Nanobody designs against a DUF4426 domain-containing protein from Pseudomonadota

Target sequence: MIAFFTAILFGLGASAAELAQQSSQAGGVTVRVKPADVSGKAATWSFQVVLDTHSGDLSDDLAAAAVIVDAGGKKYSAVGWEGDAPGGHHRKGVLRFKAPSPRPHSIELRIQRPGEAAPRAFRWQLK

Starting nanobody, numbered sequentially along the chain: QVQLQESGGGLVQAGSSLRLACAATGSTFRISVMGWYRQAPGKQRGMVAIIFRNGITNYADSVKGRFTISRDNAKNTVYLQMNSLKPEDTATYYCHAESYRNRYGEIGQLNYWGQGTQVTVSS

Every structure and outcome here is computed, and no binding was measured.

What does the replacement N102->R do in the nanobody's CDR3? The starting design, which serves as the parent sequence, cannot be placed reliably on the target, so N102 has no known partner.

Prediction: The design is expected to bind more weakly. Its placement is also uncertain, so contacts cannot explain the result.

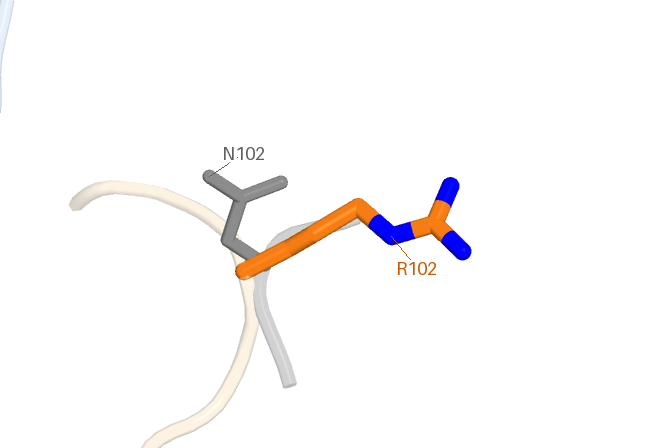
N102->R in superimposed designs, with the old side chain gray and the new one orange; target residues, blue in these close-ups, are too distant to appear. The close-ups each come from a single predicted structure, whose polar contacts are dashed; a bond that most other predictions lack is treated as absent in the text.

What happens when I50->M in CDR2 is combined with Y100->H in CDR3? Neither original residue has an established contact.

Prediction: The pair is expected to hurt. Methionine is more flexible than isoleucine and histidine smaller than tyrosine, but the docking stays unresolved and neither can be blamed alone.

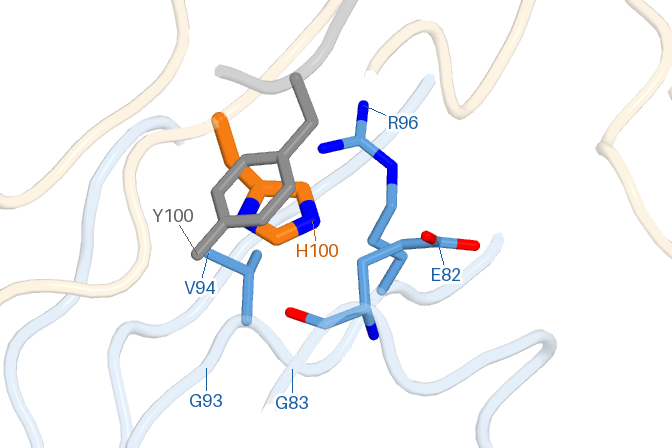
Y100->H with target residues E82, G83, G93, V94 and R96.

How does N58->A fare, removing a CDR2 amide whose partners are unknown?

Prediction: Predicted binding is reduced. Alanine cannot form side-chain hydrogen bonds, though no dependable structure shows whether that matters here.

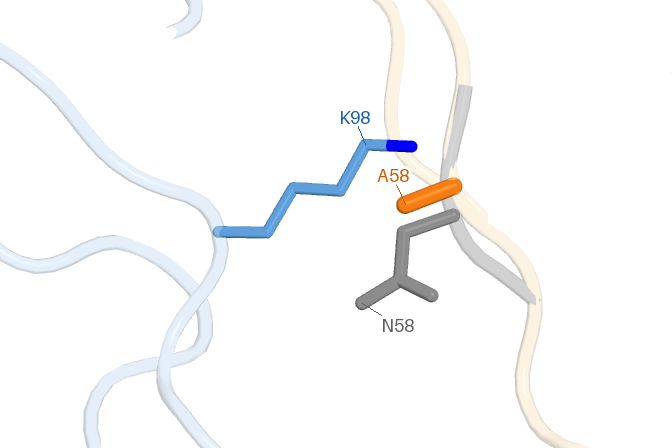
N58->A with the target's K98.

What comes of G105->D, which adds a negative charge at a CDR3 glycine with no assigned contact?

Prediction: This is a predicted loss, again without a clear binding mode. The loop may need the backbone freedom that glycine provides.

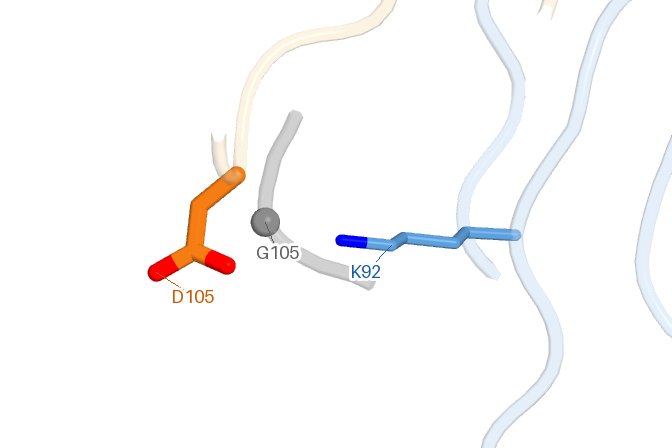
G105->D with the target's K92.

What is the effect of V33->P in CDR1, where the valine's contacts are undetermined?

Prediction: The design is predicted to bind more weakly, and its position remains unclear. Proline restricts the backbone and removes an amide hydrogen, which could disturb the local fold.

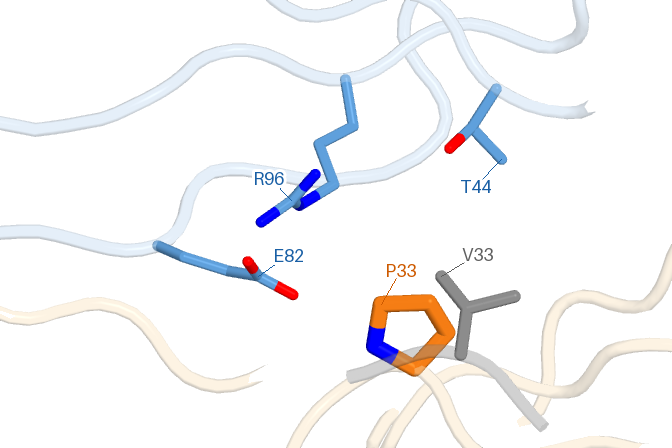
V33->P with target residues T44, E82 and R96.

What follows from F52->A, which trims a CDR2 aromatic ring of unknown role to a methyl group?

Prediction: The replacement is expected to hurt. Lost nonpolar surface is a plausible cause, but neither structure is certain enough to confirm it.

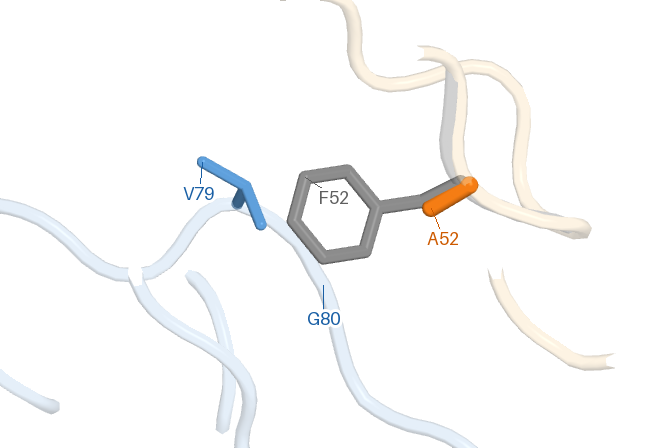
F52->A in superimposed designs, with the target's V79 and G80.

How does G105->S, a small neutral replacement, compare with the CDR3 glycine, still without a known partner?

Prediction: Predicted binding is reduced, and no reliable docking emerges. Since aspartate also loses here, the difficulty may be having any side chain at all.

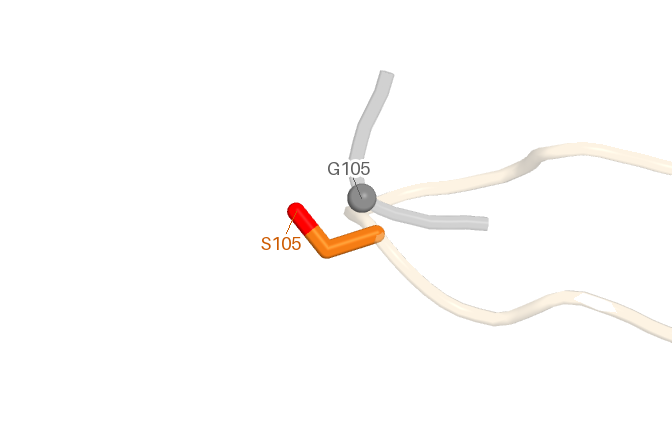
G105->S in superimposed designs, with no target residue close enough to draw.

What does E98->L do, exchanging a CDR3 acid with no established contact for a nonpolar residue?

Prediction: The result is a predicted loss. The charge may be useful, although the uncertain placement leaves that a guess.

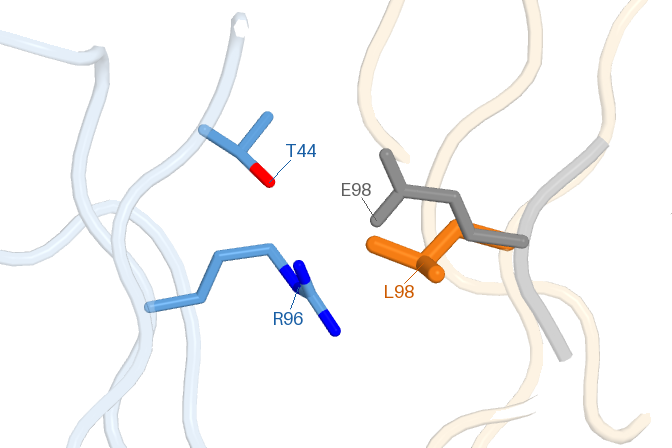
E98->L with the target's T44 and R96.

And S32->H, which puts a ring in place of a small CDR1 serine whose partners are undefined?

Prediction: Weaker binding is expected. Histidine could be too bulky, but there are no trustworthy contacts to check. The starting design remains the parent sequence.

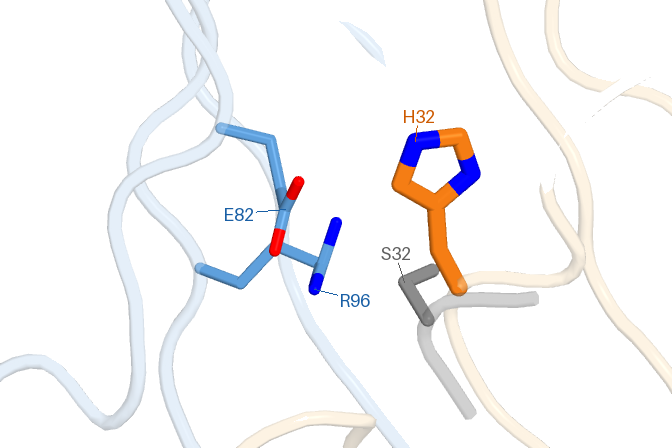
S32->H with the target's E82 and R96.

What happens when T28->D in CDR1 and N58->D in CDR2 add two negative charges, at positions with no known contacts?

Prediction: The modelled interface improves, and the nanobody now takes a definite position. Its D58 rests against the target's K98, while D28 makes no lasting contact. An acid beside a lysine is a plausible advantage, but the replacements come together, so neither can take the credit. Both enter the parent sequence.

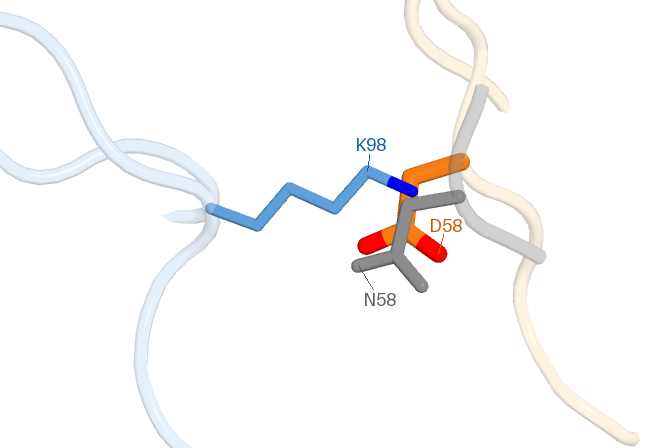
N58->D with the target's K98.

What does N102->R do in this new background, where the CDR3 asparagine has no consistent contact with the target?

Prediction: Predicted binding is essentially unchanged. R102 forms a salt bridge with the target's D84, but the nanobody's I107 loses contact with the target's Q48. The two effects may offset each other, and the parent sequence keeps N102.

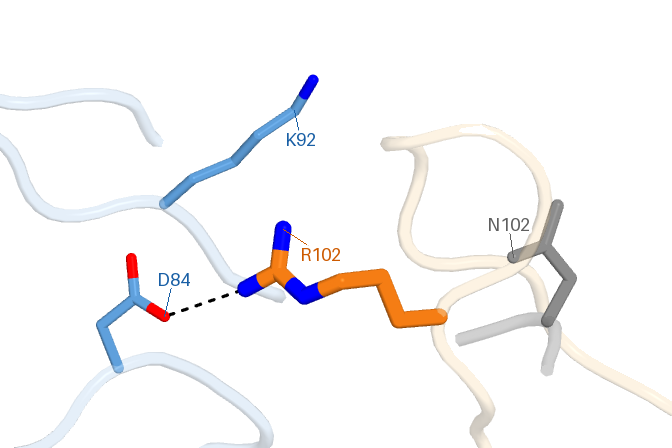
N102->R with the target's D84 and K92.

What about I56->V, which removes one carbon from a CDR2 side chain lying against the target's V79?

Prediction: The design is predicted to bind more tightly. V56 touches the same target valine, so the contacts do not explain the gain; the smaller branched side chain may simply fit more easily. V56 joins the parent sequence.

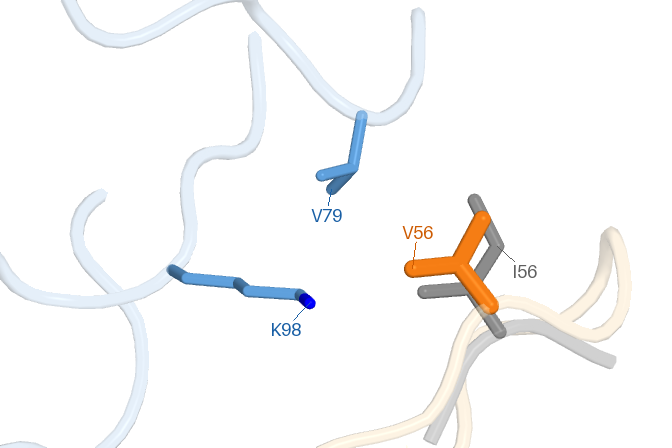
I56->V with the target's V79 and K98.

How does F52->V fare, given that this CDR2 phenylalanine contacts the target's T44, V79 and K98?

Prediction: This is a large predicted loss, and the nanobody can no longer be placed reliably. Valine is nonpolar too, but probably too small to span the three residues that the ring reaches. The earlier loss with alanine fits that reading, and F52 stays.

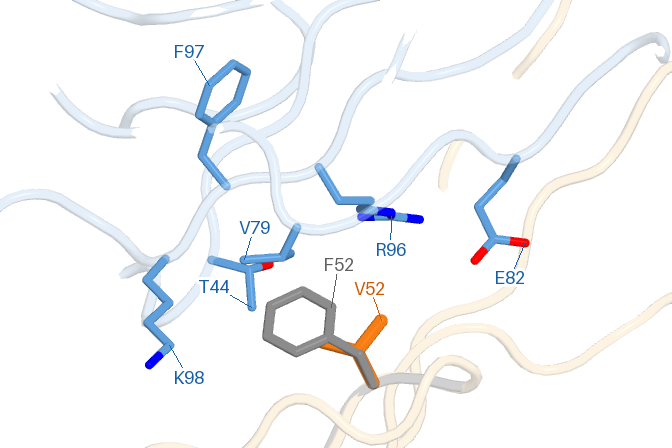
F52->V in superimposed designs, with target residues including T44, V79 and K98.

What does E98->D do? In the parent sequence, this CDR3 glutamate hydrogen-bonds to the target's T44 and forms a salt bridge with its R96.

Prediction: Predicted binding is greatly improved. D98 keeps the salt bridge and gives up the hydrogen bond. Elsewhere, the nanobody's V56 gains contact with the target's K98, and its Y100 meets the target's A36 and forms a backbone hydrogen bond to E82. The shorter acid may let the surfaces settle closer while preserving the charge pair, which leucine could not supply. D98 is carried into the parent sequence.

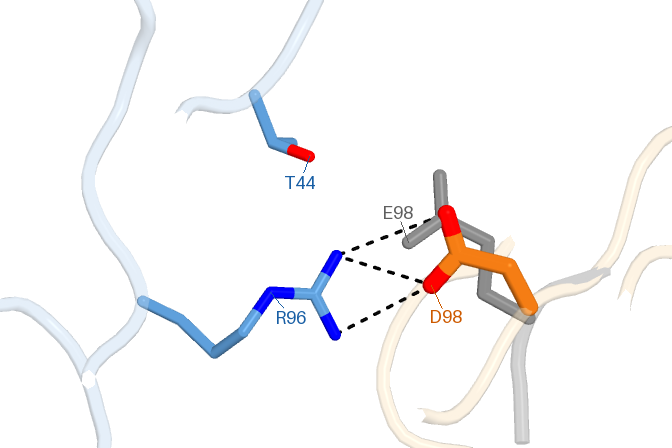
E98->D with the target's T44 and R96.

What is the effect of V56->Q in CDR2, where the valine now touches both V79 and K98 of the target?

Prediction: The modelled interface deteriorates. Q56 stays against K98 but leaves V79. The nanobody's Y100 also loses the target's A36, and its R101 loses G83. New hydrogen bonds to the target's K41, S46 and K92 do not compensate. A long polar side chain probably suits V79 less well than a compact nonpolar one, and V56 is retained.

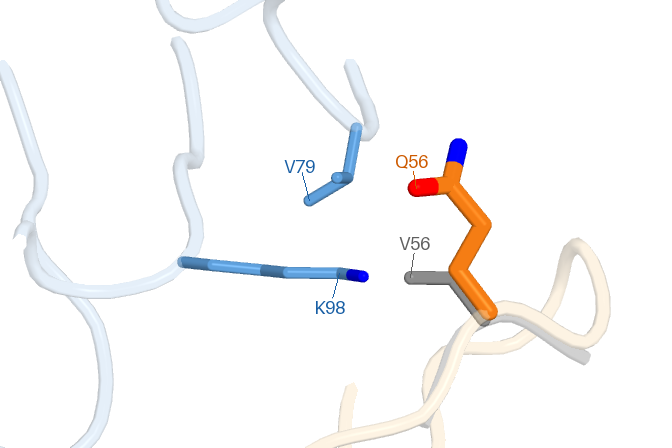
V56->Q with the target's V79 and K98.

What comes of G105->Y, placing a large ring at a CDR3 glycine that only grazes the target's K92?

Prediction: The replacement is expected to hurt. Y105 finds no stable partner. The nanobody's S32 and F52 gain contacts with the target's R96, and Y100 hydrogen-bonds to the target's S46, but S32, V56 and Y100 lose their packing against the target's E82, K98 and A36, respectively. As with aspartate and serine, giving up glycine may alter the loop's shape, so G105 stays.

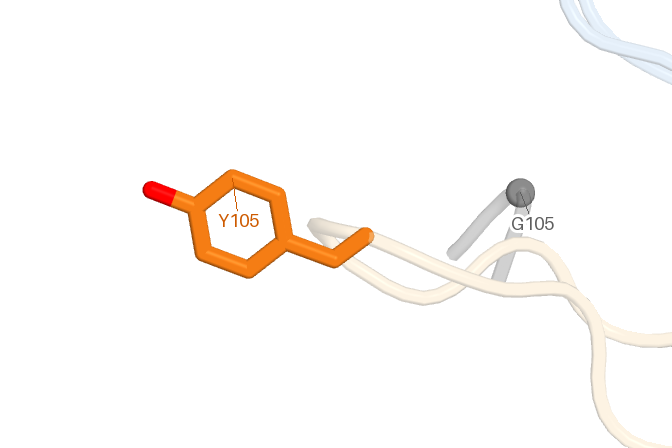
G105->Y in superimposed designs, with no target residue close enough to draw.

What does Y100->F do by removing a hydroxyl in CDR3? The tyrosine lies against the target's A36, S46, V94 and R96, and its backbone hydrogen-bonds to E82.

Prediction: Predicted binding is about the same. F100 keeps S46, V94 and R96 but loses A36 and the bond to E82. Neighboring contacts are traded: for example, the nanobody's S32 gains a hydrogen bond to the target's R96, while its R101 loses one to G83. The ring seems to matter more than the hydroxyl, and the parent sequence keeps Y100.

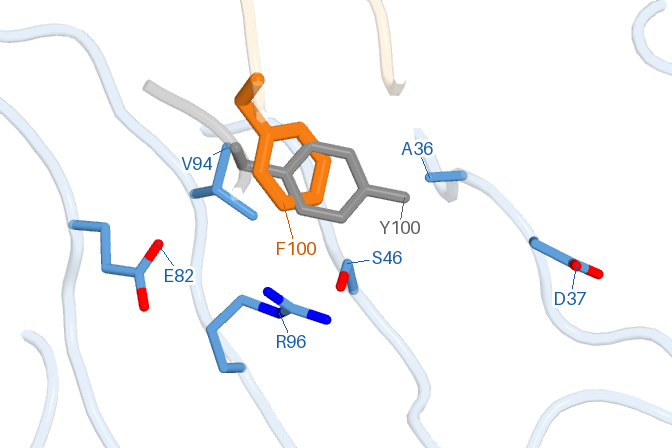
Y100->F with target residues A36, D37, S46, E82, V94 and R96.

The best design overall carries T28->D, I56->V, N58->D and E98->D. It has a confidently modelled interface and is predicted to bind far more tightly than the starting nanobody.

Final sequence: QVQLQESGGGLVQAGSSLRLACAATGSDFRISVMGWYRQAPGKQRGMVAIIFRNGVTDYADSVKGRFTISRDNAKNTVYLQMNSLKPEDTATYYCHADSYRNRYGEIGQLNYWGQGTQVTVSS

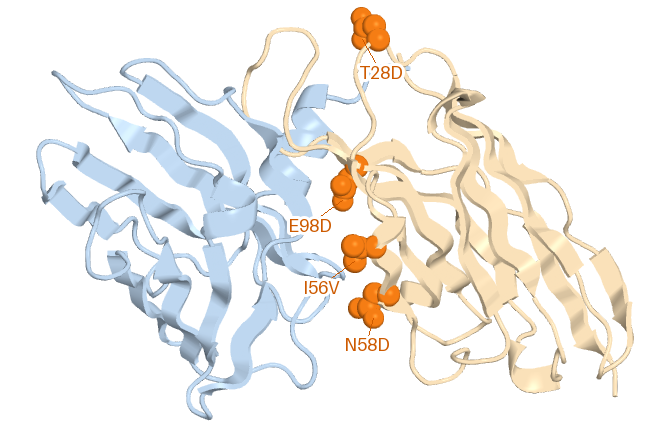
The whole final complex, with the target pale blue, the nanobody pale orange and the side chains that differ from the start as orange spheres.

What does this target want from a binder? The predictions favor a CDR2 that covers the target's T44, V79 and K98, with a large aromatic at nanobody position 52 and a compact nonpolar residue at 56. Aspartate at 58 sits by the same lysine, though its benefit is seen only alongside D28.

In CDR3, they favor a short acid at 98 paired with the target's R96, and tyrosine or phenylalanine at 100 over the target's S46, V94 and R96. The nanobody's S32 and S99 hydrogen-bond to the target's E82, and its R101 pairs with D84, although the serine at 99 and that arginine are never varied.

The predictions argue against shrinking the nanobody's F52, making position 56 long and polar, removing the charge at 98 or replacing G105. With less certainty, they also disfavor histidine at 32, proline at 33 and alanine at 58. An added salt bridge or hydrogen bond brings no predicted gain in these designs when existing packing is lost along with it.